User: The target is a GIY-YIG nuclease family protein from Burkholderiaceae. What site does it offer this 71-residue minibinder?

Target: MKFDVYGSYPIPCIDDENGKRKIDRDGLKTLKKTIGSSADGLADCRGCYVFALKHGNKYTPWYIGQAAGGRTLNLLKESLHPKHKLEIYDEVVSENKGHPHLFLLPKLTKNGKFAGTVKKGSDKSLDFLEDWLIAVSFQKNRNLRNDKKTWFLKNLYVAGLFNAGPDEPAPASIQLRSTIF

Starting binder: DDDNPDVWDEEDLAEFYAAAKALYDFYMGLVRQALAKPLTEEQRKLVEGFRQYATDMFEDYARFVEEERAQ

Co-folded model of the target and the binder:
């Protein structure tokens, strides 16, 4: 099983009436055109995607998803779904620093072509890639928004076990964590 | 020469099984690290729940491989 990586694609933001940052829905038309022109078939294929915030030269993952077809849409439509994914992205950009970027991970056929959406059911390779990306991303960001697959990991936060971080947290940070977790 | 992404040959299944086992082993490493520390009863229950989740996940992937091999 093989996958490729496209991006990162900056996702446009705008301020709401209260000065809070959110995804610029009108700006998505240009983003969709950029993705569609990156490679023939990329937008319409099956794959996984990573929503991240870029601050300086570093990316932090915030949401992982898949688009197989069957019960989901294609890679472009699912990764930018207006009633679910964009609402998650809005929450992330309103609460955190950094600019939102999208990575697309299309599945490849053996001949290196983008795999079209499934006709029915799901694709176990996408289920696995999603699980793997969540596990790796959670190591870098304990606040990953994939609640259904990270619930136990979020409840088992112990400094230095389930985080990507520095050598040791400050003593005050340890005491504060024990007060509020 | 069928370029069908829904067909899994033995090389695909072996690679997938090895990858699934690696993820399971990673999760079991986290479980062992957590259990090596003093835990409250609630923390212990969460670790055991996570261990069961990781076990169920790997068993599901292993079953898929077994079923595809049986055709």
């Amino acid at each position: 099983m093989k996958f490729d990586v496209y991006g990162s694609y900056p996702i446009p933001c705008i301020d709401d009436e209260n000065g809070k940052r959110k995804i610029d829905r009108d700006g998505l038309k240009t983003l969709k055109k950029t993705i569609g022109s990156s490679a023939d078939g990329l937008a319409d294929c099956r794959g996984c995607y990573v929503f991240a915030l870029k601050h300086g030269n570093k990316y932090t993952p915030w949401y992982i998803g898949q688009a197989a077809g069957g019960r989901t849409l294609n890679l472009l439509k699912e990764s930018l779904h207006p009633k679910h994914k964009l609402e998650i992205y809005d929450e992330v950009v309103s609460e955190n620093k950094g600019h939102p970027h999208l990575f697309l991970l299309p599945k490849l056929t053996k001949n290196g072509k983008f795999a079209g959406t499934v006709k029915k059911g799901s694709d176990k390779s996408l289920d696995f890639l999603e699980d793997w990306l969540i596990a790796v991303s959670f190591q870098k960001n304990r606040n990953l928004r994939n609640d259904k697959k990270t619930w136990f990991l979020k409840n088992l936060y112990v400094a230095g076990l389930f985080n990507a971080g520095p050598d040791e947290p400050a003593p005050a940070s340890i005491q504060l964590r024990s007060t509020i977790f | 020469d069928d370029d069908n992404p829904d067909v899994w040959d033995e090389e695909d299944l072996a690679e997938f099984y090895a990858a699934a086992k690696a993820l399971y082993d990673f999760y079991m490493g986290l479980v062992r690290q957590a259990l090596a520390k003093p835990l409250t009863e609630e923390q212990r229950k969460l670790v055991e729940g996570f261990r069961q989740y990781a076990t169920d996940m790997f068993e599901d992937y292993a079953r898929f491989v077994e079923e595809e091999r049986a055709q």

Reply: The binder's two helices cover a hydrophobic surface including target F128, F152 and L161, while its acidic N-terminal loop meets target R46 and K110. All structures and binding effects here are predictions, so experiments might disagree.

User: Binder A19, in helix 1, rests on target F128. Is A19->L expected to increase affinity?

Reply: No; little change is expected, so the starting design remains the current lead. Leucine touches the same ring and finds no additional partner.

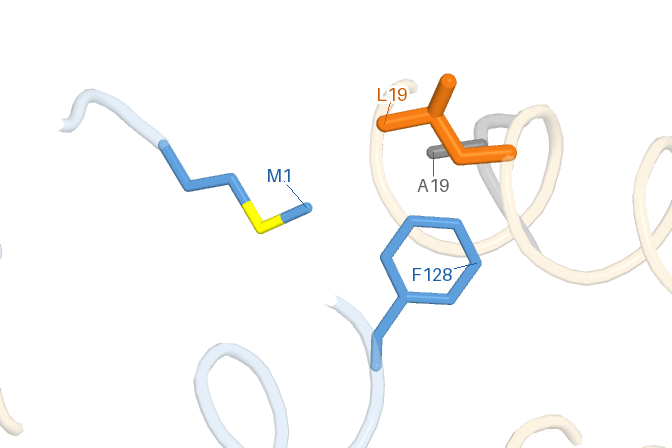
A19->L beside target M1 and F128, with the old side chain gray, the new one orange and target residues blue. Each close-up shows one of several predicted models, with close polar atoms joined by dashes; only those that persist from model to model count as bonds in the text.

User: Binder D6 forms a salt bridge with target R46, E15 hydrogen-bonds to target M1's backbone, and L30 contacts target F162. Is binding diminished in the D6->Q + E15->V + L30->M candidate?

Reply: Yes, predicted binding is greatly diminished. The binder cannot be placed reliably, so its new contacts are unknown. Losing two acidic anchors may be responsible.

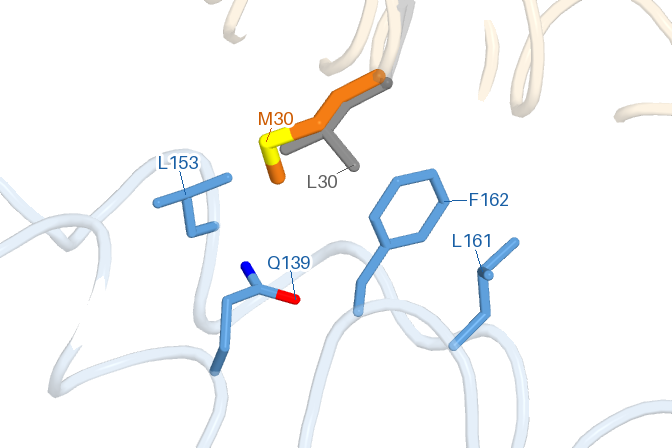
L30->M near target L161 and F162.

User: Binder Q33, in helix 1, touches target L161. After Q33->K, does the binder bind more or less avidly?

Reply: Apparently neither; modelled binding looks unchanged, and the current lead stays. Lysine touches target I180 instead, perhaps an even trade.

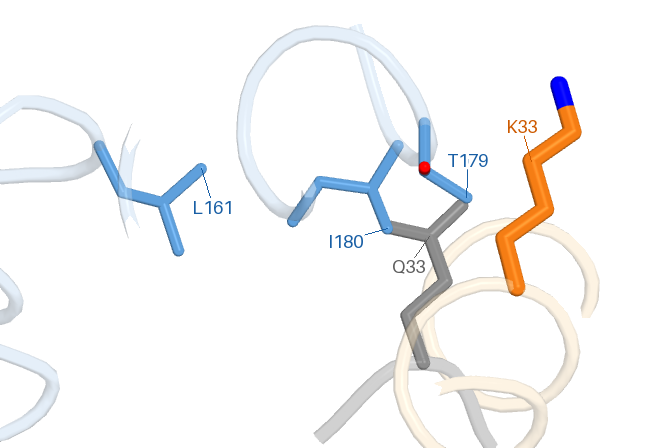
Q33->K near target L161 and I180.

User: Binder L23 contacts target F128, D131 and W132, and F50 meets target F152 and L153. Binder Y61 hydrogen-bonds to target D131 and nearby backbone. If we make L23->I + F50->S + Y61->W, do we lose affinity?

Reply: Yes, predicted affinity falls. Isoleucine loses target D131, and tryptophan lacks tyrosine's hydrogen bonds. Serine bonds to target F152's backbone but offers little hydrophobic surface. Any of these could contribute.

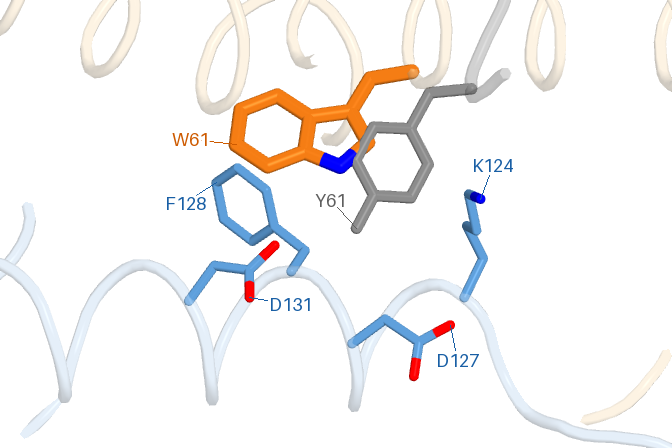
Y61->W beside target D127, F128 and D131.

User: Binder F64, in helix 2, lies against target K124. Revisiting two of those positions as well, is L23->V + F50->Y + F64->L expected to increase affinity?

Reply: No; a large decrease is expected. Tyrosine adds target L156, but valine loses target D131. Leucine still touches target K124, which nevertheless loses its contact with binder F16 and salt bridge with binder D60. The smaller side chains may support this region poorly.

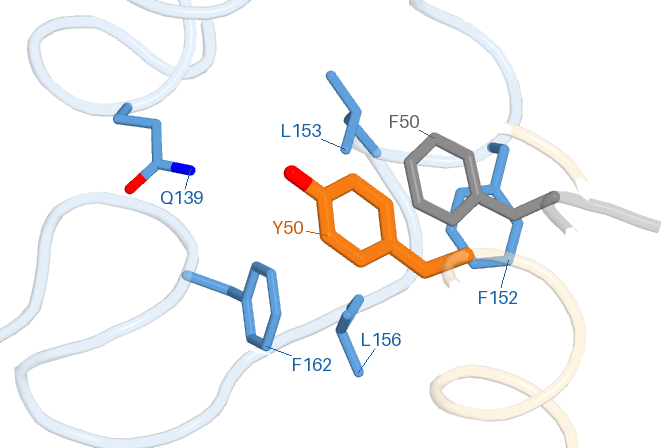
F50->Y among target F152, L153 and L156.

User: Binder A19 and L23 share target F128, while F64 meets target K124. Is binding diminished in A19->F + L23->M + F64->W?

Reply: No, it is predicted to be about the same, so the current lead stays. Phenylalanine adds target M1, possibly offsetting methionine's missing contact with target D131 and the loss of binder D60's salt bridge. Tryptophan keeps target K124.

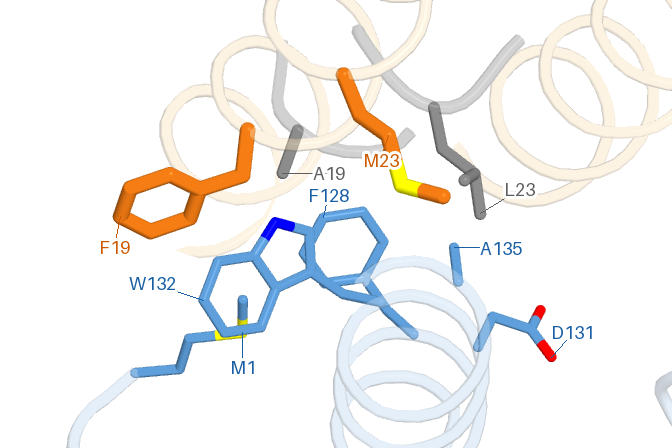
A19->F + L23->M near target M1, F128 and W132.

User: Binder G49, in helix 2, only grazes target F152. After G49->A, is binding more or less avid?

Reply: More avid, the predictions suggest, and this becomes the current lead. The added methyl sits against target F152, and alanine probably steadies the helix too. Binder L39 and Q43 now reach target L161, and binder K37 hydrogen-bonds to target G160's backbone.

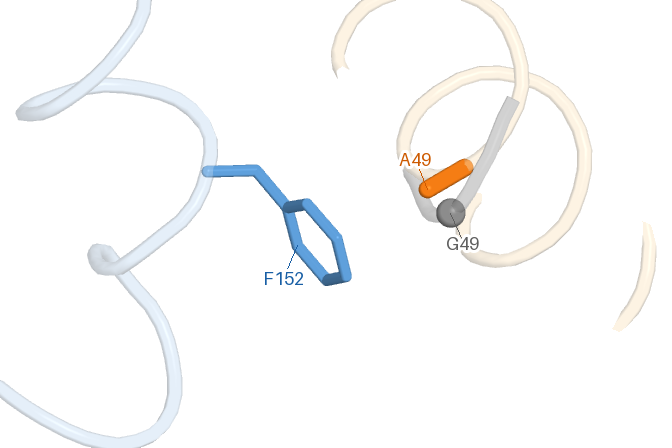
G49->A beside target F152.

User: Binder D6, E15 and L39 engage target R46, M1 and L161, respectively. If we make D6->N + E15->D + L39->F, do we lose affinity?

Reply: Yes, computed affinity falls sharply. Asparagine reduces the salt bridge to a hydrogen bond, the shorter aspartate scarcely reaches target M1, and phenylalanine finds no lasting partner. Charge, reach and loop fit may all matter.

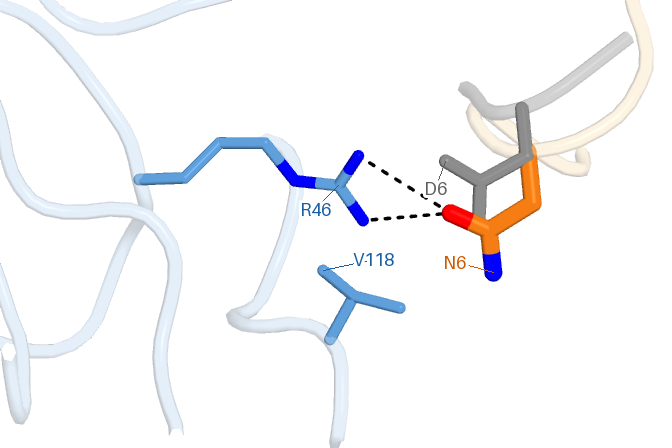
D6->N near target R46 and V118.

User: Binder Q33 skims target N163, A164 and E168, A34 brushes target L161, and K37 bonds to target G160. Is Q33->M + A34->Y + K37->Q expected to increase affinity?

Reply: No; a decrease is expected. Methionine reaches target L176, and tyrosine meets target L156, V158 and F162, but glutamine loses the backbone bond. Binder A20 also leaves target F128, so the added bulk may disturb how helix 1 sits.

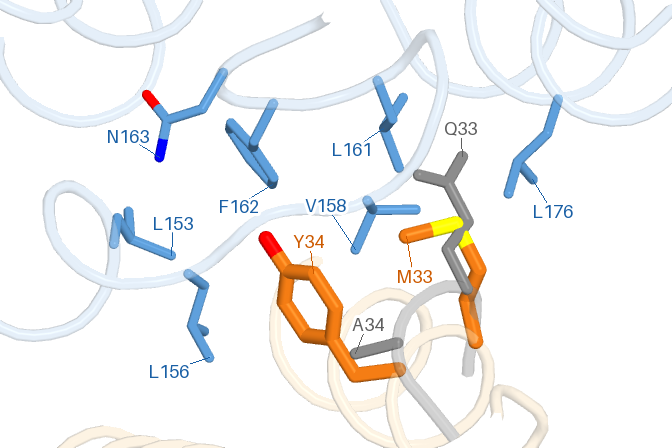
Q33->M + A34->Y near target L156, V158, F162 and L176.

User: Binder A14 has no consistent partner, F26 leans on target Q139, and M57 grazes target D131. Is binding diminished in A14->E + F26->Y + M57->Q?

Reply: No; it is predicted to be enhanced, making this the current lead. Tyrosine hydrogen-bonds to target Q139 and glutamine to target D131, while glutamate stays unengaged. Giving polar target residues polar partners probably helps, though the individual effects are unresolved.

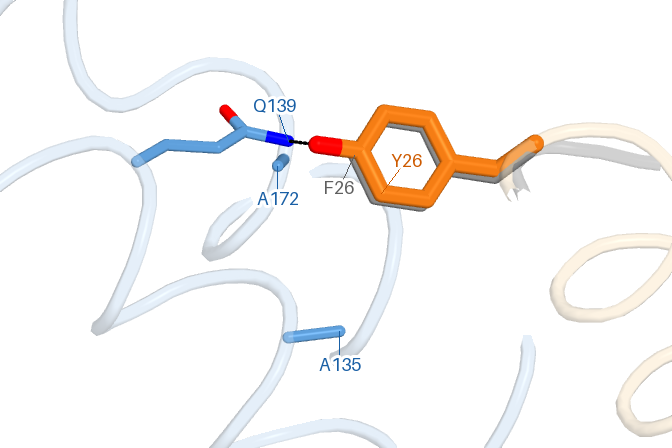
F26->Y near target A135, Q139 and A172.

User: Binder A22 and P38 make no lasting target contact, and loop residue L39 touches target L161. After A22->G + P38->G + L39->P, is binding more or less avid?

Reply: Less avid, according to the model. None of the new residues engages the target, and binder K37 loses its bond to target G160. Moving the proline may reshape the loop between the helices.

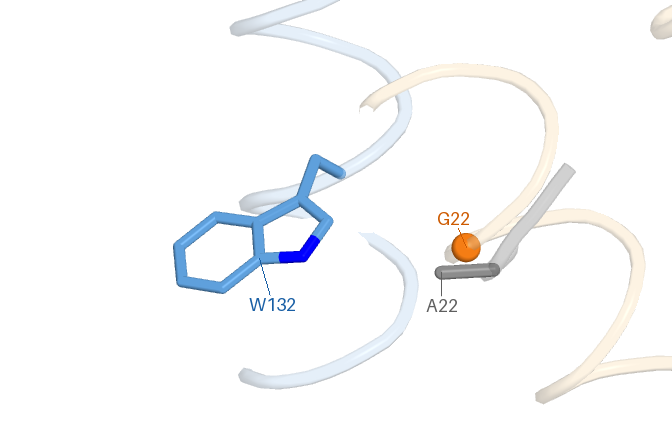
A22->G near target W132.

User: Binder A20, in helix 1, contacts target F128. If we make A20->V, do we lose affinity?

Reply: No, predicted affinity is kept, without a gain to displace the current lead. Valine meets the same ring, and small contact changes elsewhere may cancel.

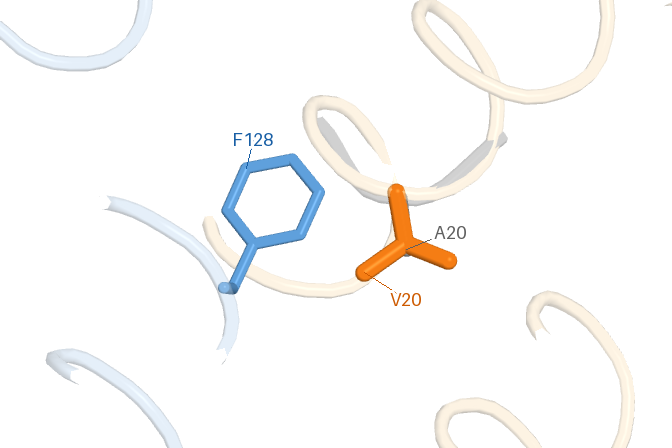
A20->V beside target F128.

User: Binder A19 touches target F128, A22 has no firm partner, and K37 hydrogen-bonds to target G160 and N163. Is A19->S + A22->G + K37->T expected to increase affinity?

Reply: Yes, an increase is expected, and this becomes the current lead. Serine keeps target F128, adds target I174 and hydrogen-bonds to target S173. Glycine and threonine only skim target A170 and L161, respectively, while binder Y26 gains target D167 and E168. Small residues on helix 1 may let this target loop settle closer.

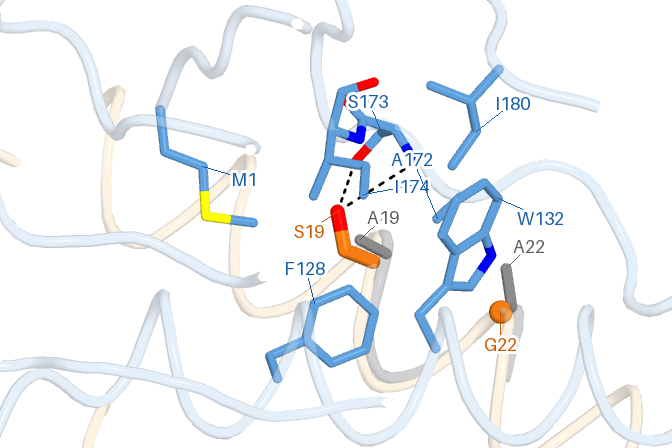
A19->S + A22->G near target F128, S173 and I174.

User: Binder A18 brushes target S173, A20 contacts target F128, and Y61 bonds to target D131 and the D127 and F128 backbone. Is binding diminished in A18->G + A20->P + Y61->R?

Reply: Yes, severely in the prediction, with no dependable bound structure to inspect. Proline and glycine could destabilize helix 1, and arginine may replace the aromatic ring poorly.

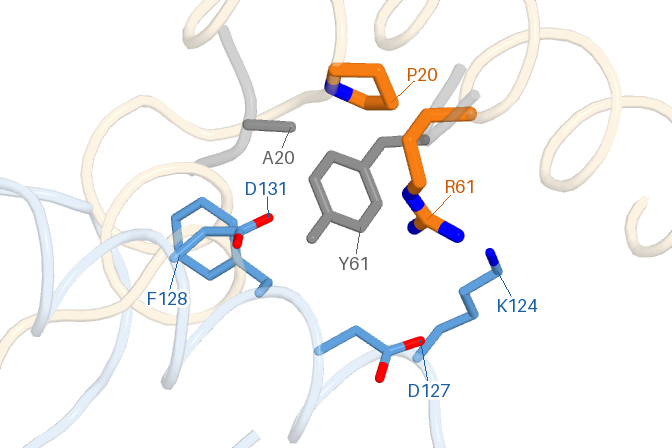
A20->P + Y61->R laid onto the earlier design's pose, near target D127, F128 and D131.

User: Binder W8 rests on target S125, E15 engages target M1 and S173, and F64 meets target K124. After W8->L + E15->Q + F64->W, is binding more or less avid?

Reply: Less avid, it seems from the model. Leucine disengages, and glutamine keeps target M1 but loses S173. Those losses are the likelier causes, since binder W64 retains target K124 and also appears in an earlier neutral candidate.

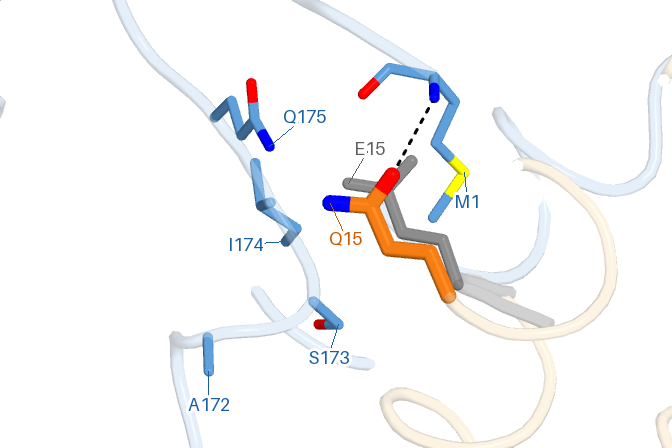
E15->Q near target M1 and S173.

User: Binder L23 now sits against target F128 and D131. If we make L23->F, do we lose affinity?

Reply: Yes, modelled affinity falls, even though the ring adds target W132 and A135. Binder Y26 loses packing against target D167, as does binder Q57 against target D131, suggesting that the ring crowds the interface.

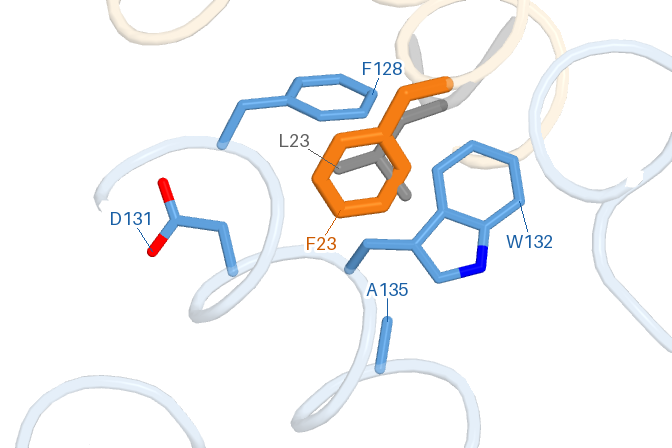
L23->F among target F128, D131, W132 and A135.

User: Binder Y26 bonds to target Q139 and lines target D167 through P169. Binder E15 holds target M1 and S173, and F64 touches target K124. Is E15->M + Y26->V + F64->L expected to increase affinity?

Reply: No; a large decrease is expected. The binder shifts position: methionine hardly reaches target M1 and valine has no stable partner, although leucine keeps target K124. Losing hydrogen bonds along helix 1 is a plausible cause.

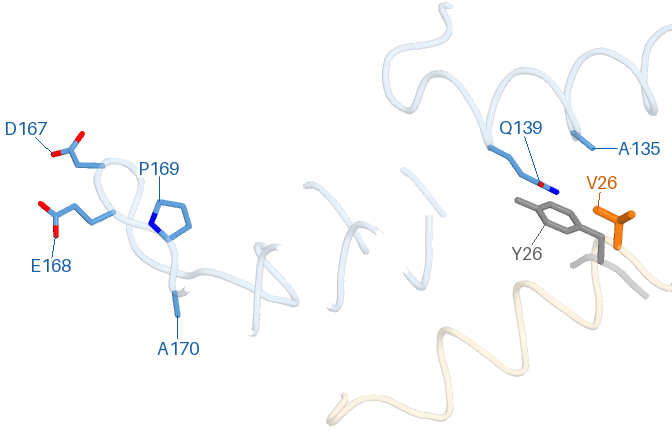
Y26->V near target Q139, D167, E168 and P169.

User: Which design comes out best overall?

Reply: The one carrying A14->E + A19->S + A22->G + F26->Y + K37->T + G49->A + M57->Q. It is predicted to bind far better than the start, with a confidently modelled interface.

Final binder: DDDNPDVWDEEDLEEFYASAKGLYDYYMGLVRQALATPLTEEQRKLVEAFRQYATDQFEDYARFVEEERAQ

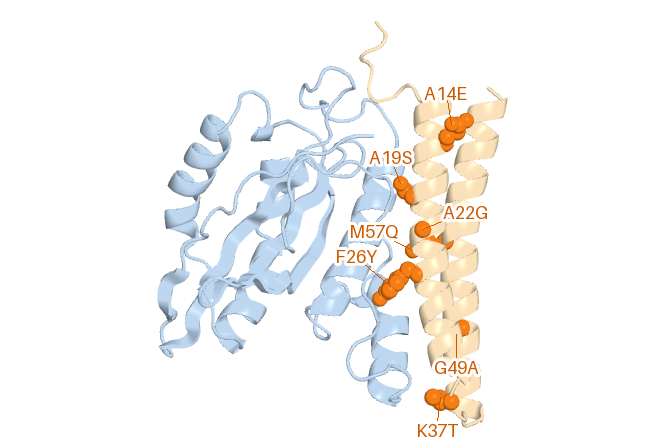
The final complex, with the target pale blue, the binder pale orange and side chains that differ from the start as orange spheres.

User: What does this target want from a binder?

Reply: The predictions favor a closely fitted hydrophobic core: binder F16 and L23 on target F128, binder A49, F50 and Y53 on target F152, and binder L39 on target L161. Single mutations support alanine over glycine at 49 and leucine over phenylalanine at 23, while extra bulk at 19 or 20 alone brings no gain.

Around that core, they favor matched polar partners, though this evidence comes from combined mutations. Acidic binder residues face target cations: D6 meets R46, D9 and D12 meet K110, and D60 meets K124. Binder E15, S19 and Y26 hydrogen-bond to target M1, S173 and Q139, respectively, and binder Q57 and Y61 share target D131.

They disfavor combinations that strip those polar contacts, shrink the binder's aromatics at 8, 26, 50 or 64, rearrange the loop between the helices, or put proline inside helix 1.